Interviewer: The target is a peroxiredoxin from Bacteroidota: MAKLTIGLSSGSIDKLTGAGVMMTGAAADDYEIEVYVLLTAARAFIKGNETLTDSVVEYPAHREYMIDKLNELNTPSWYEFFEQAKEFTDVKIYICSLAGKLWGGEKKEDFVDIVDGLCGIGQYLDAANEADLHINI

The starting nanobody is: EVQLLESGGGEVQPGGSLRLSCAASGFTFGTKAMSWYRQAPGKQREWVSVILWDGMTKYAESVKGRFTISRDNAKNTLYLQMSSLRAEDTAVYYCAKGGYRGGEREVYWGQGTLVTVKP

A model of the two together, with the target as the first chain:
Amino acid sequence: MAKLTIGLSSGSIDKLTGAGVMMTGAAADDYEIEVYVLLTAARAFIKGNETLTDSVVEYPAHREYMIDKLNELNTPSWYEFFEQAKEFTDVKIYICSLAGKLWGGEKKEDFVDIVDGLCGIGQYLDAANEADLHINI
Amino acid sequence: EVQLLESGGGEVQPGGSLRLSCAASGFTFGTKAMSWYRQAPGKQREWVSVILWDGMTKYAESVKGRFTISRDNAKNTLYLQMSSLRAEDTAVYYCAKGGYRGGEREVYWGQGTLVTVKP
Repeated sequence: MAKLTIGLSSGSIDKLTGAGVMMTGAAADDYEIEVYVLLTAARAFIKGNETLTDSVVEYPAHREYMIDKLNELNTPSWYEFFEQAKEFTDVKIYICSLAGKLWGGEKKEDFVDIVDGLCGIGQYLDAANEADLHINI
Repeated sequence: EVQLLESGGGEVQPGGSLRLSCAASGFTFGTKAMSWYRQAPGKQREWVSVILWDGMTKYAESVKGRFTISRDNAKNTLYLQMSSLRAEDTAVYYCAKGGYRGGEREVYWGQGTLVTVKP
């Protein structure tokens, strides 16, 4: 089984939605997936923050347009994409410890229910070296 | 509250066909993955098939080519078209929605509908 490792560097909904699309596509091709949530991305994974729509990276003046359009298209939220990927294949989601602490998360219980654990940067680098495909987004 | 109501079960002869339905409520159906499971007498519940929001599907090897999962998002309904039924397909069939609690997978179940394939 092929392995995809994703480094998430942004917690903005445009980036997280893009990651979700990649994950569900890879799940359909029988990838195992490991997701490493880095620094600023960890904000979105704090329990309760998975519903925030306050940030996009590209074209910030078009935030409301993008949200309205995704809703019109019946697109899953980024959290729903991640959830579905976990139901379709083996997906593990890890929060980098420094990243978690930046946003007030210190224990697994501080994060959304799809998080599998915390990690140090060494674990991410090892996973990236061993992956068949590595993407940072 | 998540509610899942299966229907369409019954008795069939080997080689026959049935279509199961699952009416879903209490959540946004069109953006969730949906699954079928089954439980034969005295056996553990086993996964049968999954369908993503966009219609991508996977099947257990034992049913691949014989069963077709589908969804109608406008009607909040999940289907399982079963054909070429065999005695080993006799089971209670459950509609299911996945979820997570505290990092652990948690599955929401319907009440089930019985399919009996005569020997």

Designer: Every structure and binding effect we discuss is computed, not measured.

Interviewer: Numbering sequentially along each chain, what happens with R101K in the binder's CDR3?

Designer: Arg101 only grazes the target's Asp113. The mutation is predicted to strengthen binding, and it is carried forward. Lysine makes the same marginal contact and keeps the positive charge, so the contacts don't explain the gain.

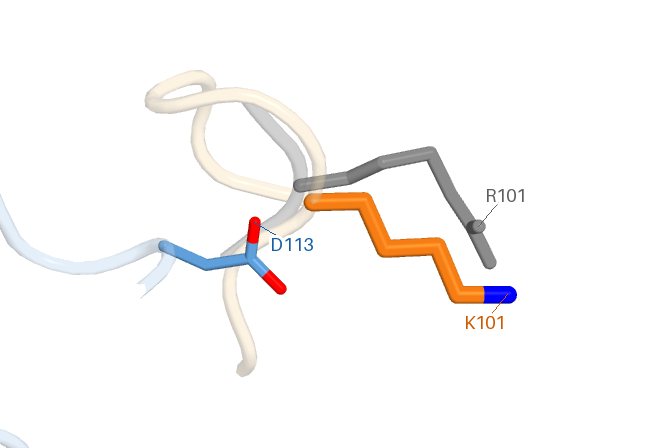
R101K is shown near target Asp113, with the old side chain gray, the new one orange and target residues blue. Only one of the repeated predictions is pictured each time, with dashes for its possible hydrogen bonds; the text counts only contacts that most of the models share.

Interviewer: What about Y100I, next door?

Designer: Tyr100 rests against the target's helical Glu83 and Lys86 and its loop residues Asp113 and Ile114. The calculation strongly disfavors isoleucine, and the variant cannot be placed reliably. A short, branched side chain probably cannot span helix and loop as the ring does.

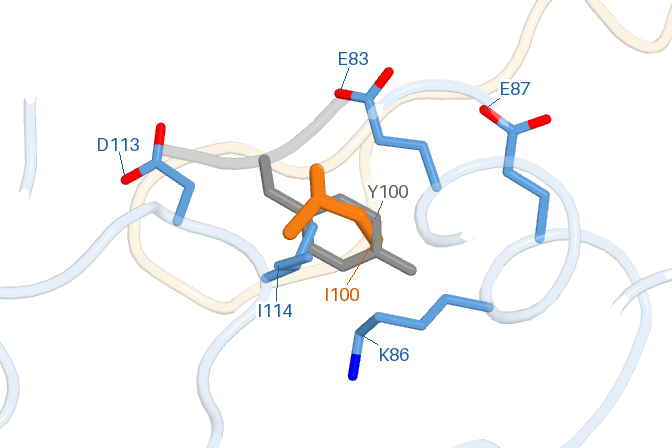
Y100I is shown with target Glu83, Lys86, Glu87, Asp113 and Ile114.

Interviewer: How does L52Q in CDR2 fare?

Designer: Leu52 lies against the target's Phe88. Glutamine is predicted to weaken binding greatly, so leucine stays. The new side chain still meets Phe88, so that contact alone gives no explanation. One possibility is that a long polar amide is costly to bury beside the ring.

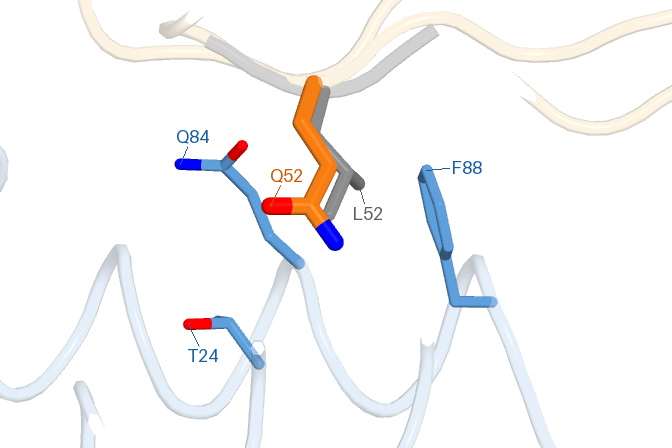
L52Q is shown with target Thr24, Gln84 and Phe88.

Interviewer: And Y100V?

Designer: This replaces the ring lying across the target's Glu83, Lys86, Asp113 and Ile114. It is predicted to destabilize the complex severely. No dependable arrangement emerges, and valine, smaller still than isoleucine, presumably leaves the same surface uncovered.

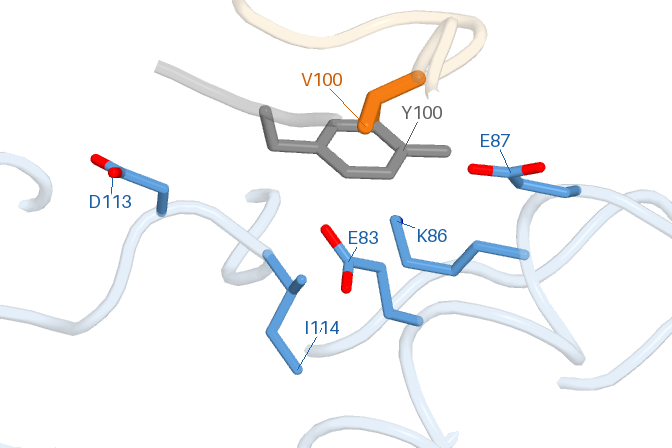
Y100V is laid onto the earlier design's pose, with target Glu83, Lys86, Glu87, Asp113 and Ile114.

Interviewer: What does G103Y do, further along CDR3?

Designer: Gly103 brushes the target's Lys108, Asp113 and Val115. Tyrosine here is heavily disfavored by the calculation, and the binder's position becomes uncertain. Glycine takes little room and allows unusual backbone angles, and the loop may need either property to approach Asp113.

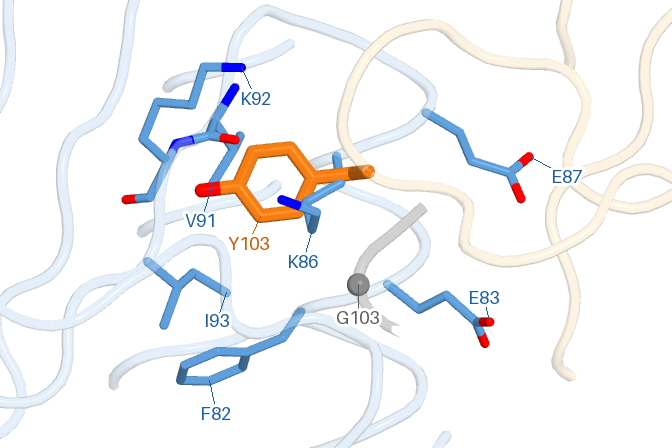
G103Y is laid onto the earlier design's pose, with target residues including Phe82, Glu83, Lys86 and Glu87.

Interviewer: What about Y100H?

Designer: Histidine puts a different ring where tyrosine meets the target's Glu83, Lys86, Asp113 and Ile114. It is predicted to weaken binding sharply, leaving no trustworthy contacts to inspect. Aromaticity alone seems insufficient, perhaps because this ring is smaller and more polar.

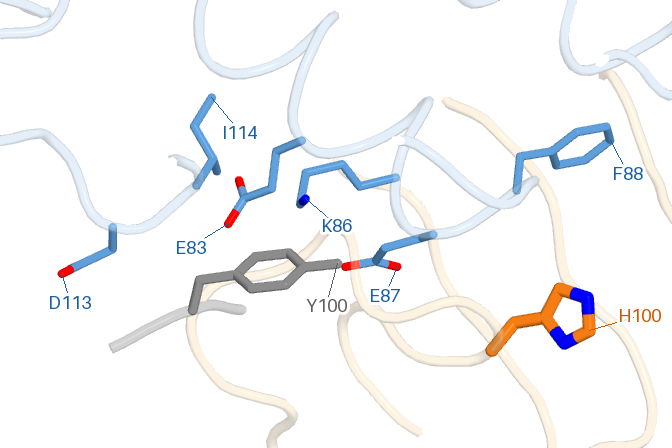
Y100H is laid onto the earlier design's pose, with target Glu83, Lys86, Glu87, Phe88, Asp113 and Ile114.

Interviewer: And Y100R?

Designer: The target patch under Tyr100 includes acidic Glu83 and Asp113 as well as basic Lys86. Arginine is predicted to destabilize the complex greatly, and no binding geometry is well supported. I infer that a flexible, positive side chain cannot stand in for a broad ring, even with acids nearby.

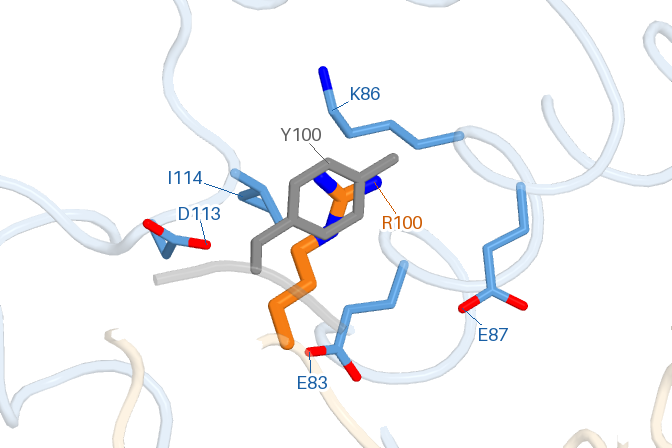
Y100R is shown with target Glu83, Lys86, Glu87, Asp113 and Ile114.

Interviewer: In CDR1, what comes of A33H?

Designer: Ala33 sits against the target's Gln84 and Glu87, and its backbone hydrogen-bonds to Gln84. The calculation strongly disfavors the mutation. Histidine keeps those contacts, adds a hydrogen bond to Gln84 and reaches the target's Phe88, but the binder shifts. Its Trp53, Lys58 and Arg105 gain contacts with the target's Thr75, Asp29 and Lys86, respectively. Meanwhile, binder Lys32 stops packing against target Glu80, and Trp53 loses its packing and backbone hydrogen bond with Gln84. The extra bulk probably forces a poorer overall fit despite the new contacts.

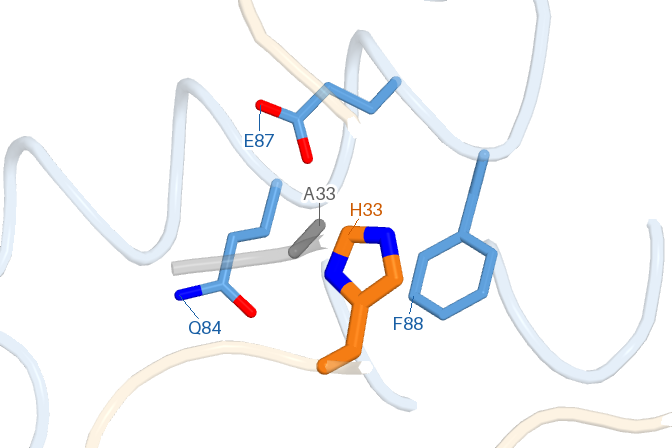
A33H is shown with target Gln84, Glu87 and Phe88.

Interviewer: What happens with W53I in CDR2?

Designer: Trp53 covers the target's Pro76, Phe81 and Gln84, with a backbone hydrogen bond to Gln84. Isoleucine is predicted to weaken binding by a wide margin, and the variant has no reliable placement. The broad indole likely fills this partly hydrophobic patch in a way isoleucine cannot. The best design so far still carries only R101K.

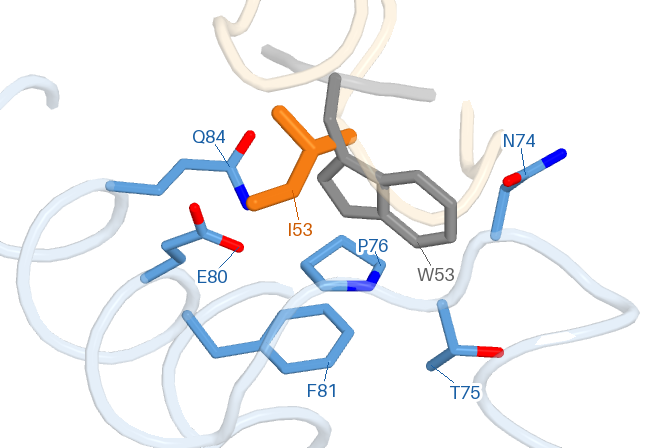
W53I is shown with target Asn74, Thr75, Pro76, Glu80, Phe81 and Gln84.

Interviewer: How about G99T in CDR3?

Designer: Gly99 makes only glancing contact with the target's Glu83 and Glu87. Threonine is predicted to stabilize the complex, so G99T joins R101K. Thr99 itself merely skims Glu83, but binder Tyr100 gains a hydrogen bond to Glu87, and the backbone of binder Gly102 gains one to target Lys108. Threonine may restrict the loop to a shape that positions its neighbors better.

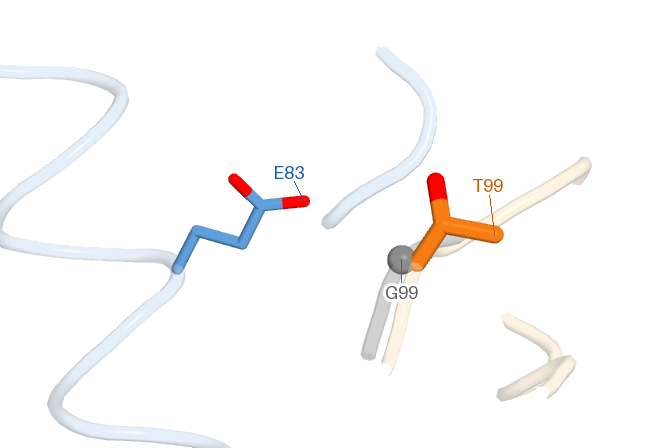
G99T is shown with target Glu83.

Interviewer: And M56Q in CDR2?

Designer: Met56 lightly touches the target's Thr24, Ala28 and Phe88. Predicted binding is essentially unchanged, and methionine stays. Glutamine makes the same faint contacts, which suggests that little depends on this side chain being hydrophobic.

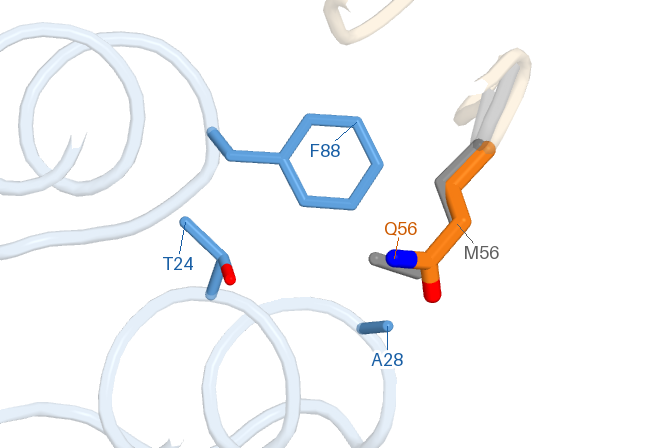
M56Q is shown with target Thr24, Ala28 and Phe88.

Interviewer: What does Y100W do?

Designer: Tyr100 now lies against the target's Glu83, Lys86, Glu87, Asp113 and Ile114, hydrogen-bonding to Glu87 and the Lys86 backbone. The calculation has no real preference between the two residues, so tyrosine remains. Tryptophan loses the hydrogen bonds and the Glu87 packing but covers the rest. Set beside isoleucine, valine, histidine and arginine, this suggests that a large aromatic surface is the main requirement.

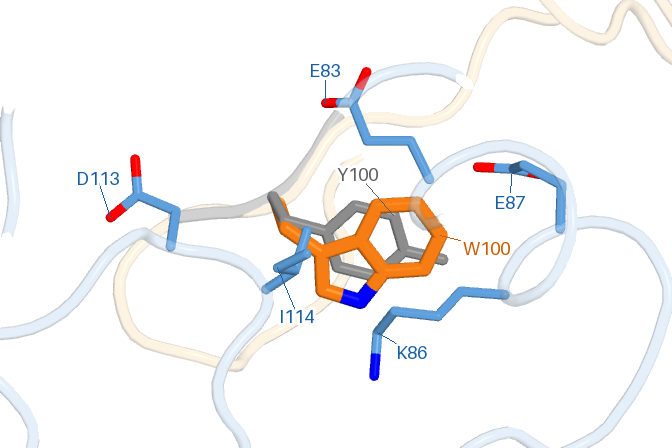
Y100W is shown with target Glu83, Lys86, Glu87, Asp113 and Ile114.

Interviewer: What about G98S in the same loop?

Designer: Gly98 is just within reach of the target's Glu83 and Glu87. Serine is predicted to weaken binding and is not kept. It settles against Glu87, while binder Tyr100 loses its hydrogen bond to that residue. Even a small side chain here may disturb how the loop meets the helix.

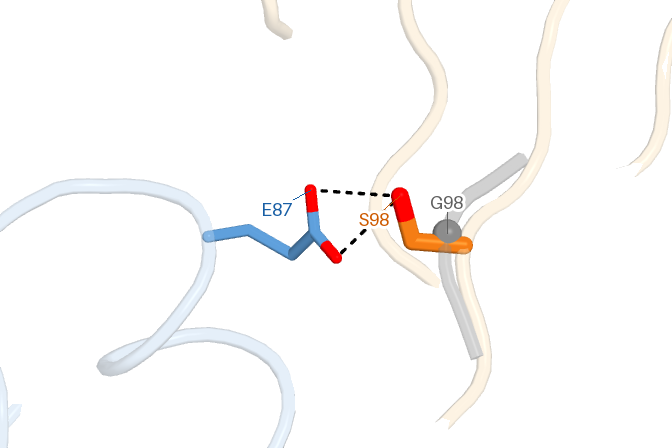
G98S is shown with target Glu87.

Interviewer: How does K58L in CDR2 fare?

Designer: Lys58 forms a salt bridge with the target's Asp30, lies along its Phe88 and hydrogen-bonds to the Phe88 backbone. Leucine is predicted to destabilize the complex severely, with no convincing placement. It has neither a charge nor a side-chain hydrogen-bond donor, so losing that polar anchor probably contributes.

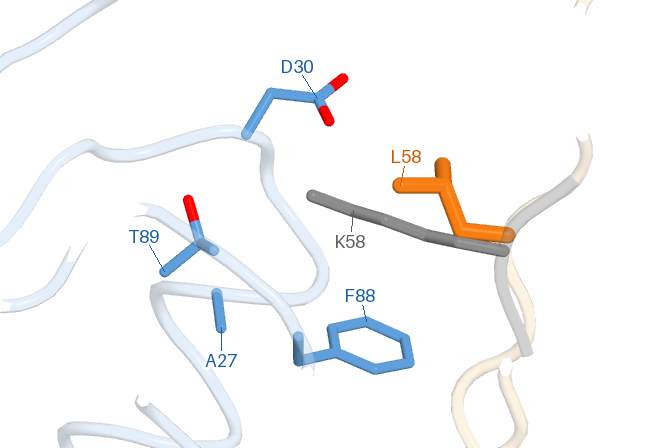
K58L is laid onto the earlier design's pose, with target Ala27, Asp30, Phe88 and Thr89.

Interviewer: And A33N in CDR1?

Designer: Ala33 is still tucked against the target's Gln84 and Glu87, with its backbone bond to Gln84. Asparagine is strongly disfavored by the calculation, and its contacts cannot be assigned with confidence. Together with histidine, it suggests there is little room for more than a methyl group.

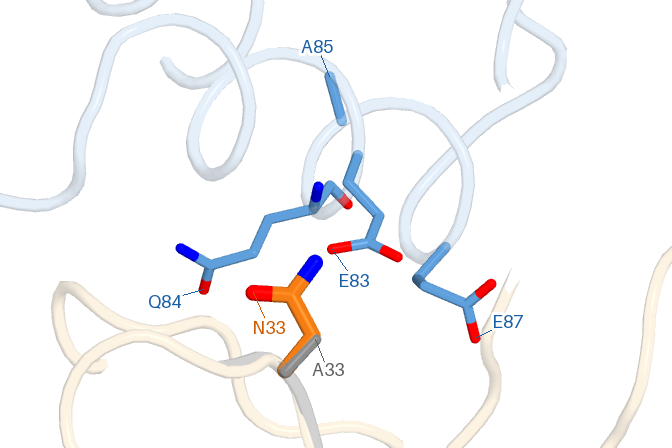
A33N is laid onto the earlier design's pose, with target Glu83, Gln84, Ala85 and Glu87.

Interviewer: What happens with L52S?

Designer: In the best design so far, Leu52 contacts the target's Thr24, Gln84 and Phe88. Serine is predicted to strengthen binding, and it is carried forward with G99T/R101K. Ser52 keeps only the Phe88 packing. Binder Trp53 gains contact with target Thr75, while binder Thr31 and Ala33 lose their backbone hydrogen bonds to Gln84. The contacts don't clearly explain the gain. A small residue may let Trp53 settle differently without burying a long polar group like glutamine's, though the glutamine variant also lacks G99T.

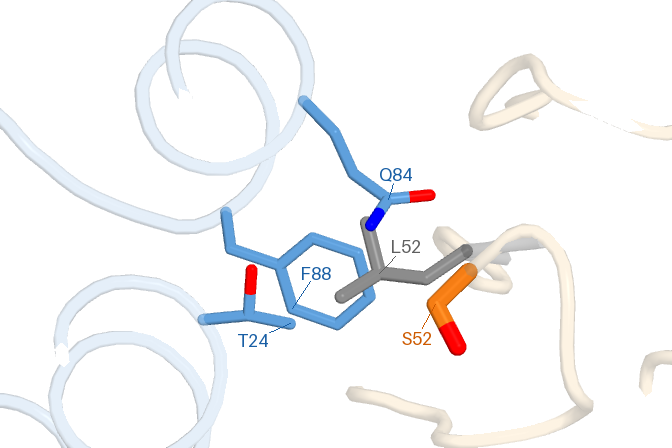
L52S is shown with target Thr24, Gln84 and Phe88.

Interviewer: What about K58I?

Designer: Lys58 still pairs with the target's Asp30 and holds Phe88 through packing and a hydrogen bond to its backbone. The calculation disfavors isoleucine, so lysine stays. Ile58 keeps the Phe88 packing but loses both polar interactions. As with leucine, a hydrophobic side chain apparently cannot make up for them.

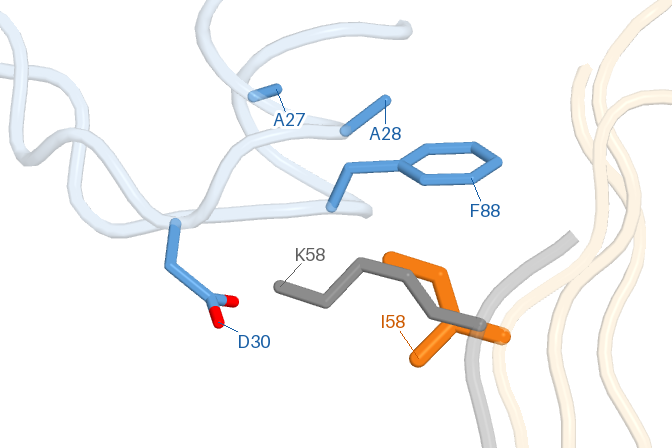
K58I is shown with target Ala27, Ala28, Asp30 and Phe88.

Interviewer: Which design is best overall?

Designer: It carries L52S/G99T/R101K, a combination predicted to strengthen binding greatly over the start. Its sequence is: EVQLLESGGGEVQPGGSLRLSCAASGFTFGTKAMSWYRQAPGKQREWVSVISWDGMTKYAESVKGRFTISRDNAKNTLYLQMSSLRAEDTAVYYCAKGTYKGGEREVYWGQGTLVTVKP

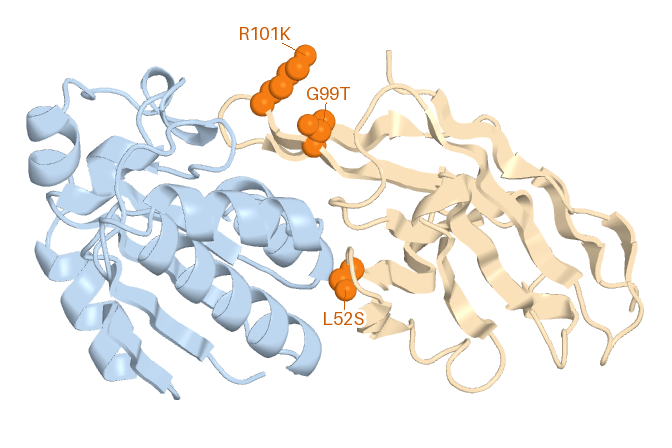
The whole final complex is shown with the target pale blue, the binder pale orange and the L52S/G99T/R101K side chains as orange spheres.

Interviewer: What does this target want from a binder?

Designer: The final interface is predicted with confidence and centers on the target's helical stretch from Glu80 to Phe88. The predictions favor large aromatics on the binder: Trp53 against the target's Thr75, Pro76 and Phe81, and tyrosine or tryptophan at position 100, spanning the helix and the target's Asp113 and Ile114. They also favor binder Lys58, which links the target's Asp30 and Phe88. Binder Lys32 and Arg105 add salt bridges to target Glu80 and Glu87, though no variant tests them.

Around those anchors, the predictions favor small binder residues: alanine at 33, serine at 52, and glycine at 98 and 103. They prefer threonine at 99 and lysine at 101 despite little direct contact, and accept methionine or glutamine at 56. They argue against shrinking the aromatics or putting arginine at 100, replacing Lys58 with a hydrophobic residue, using glutamine at 52, and adding bulk at 33, 98 or 103.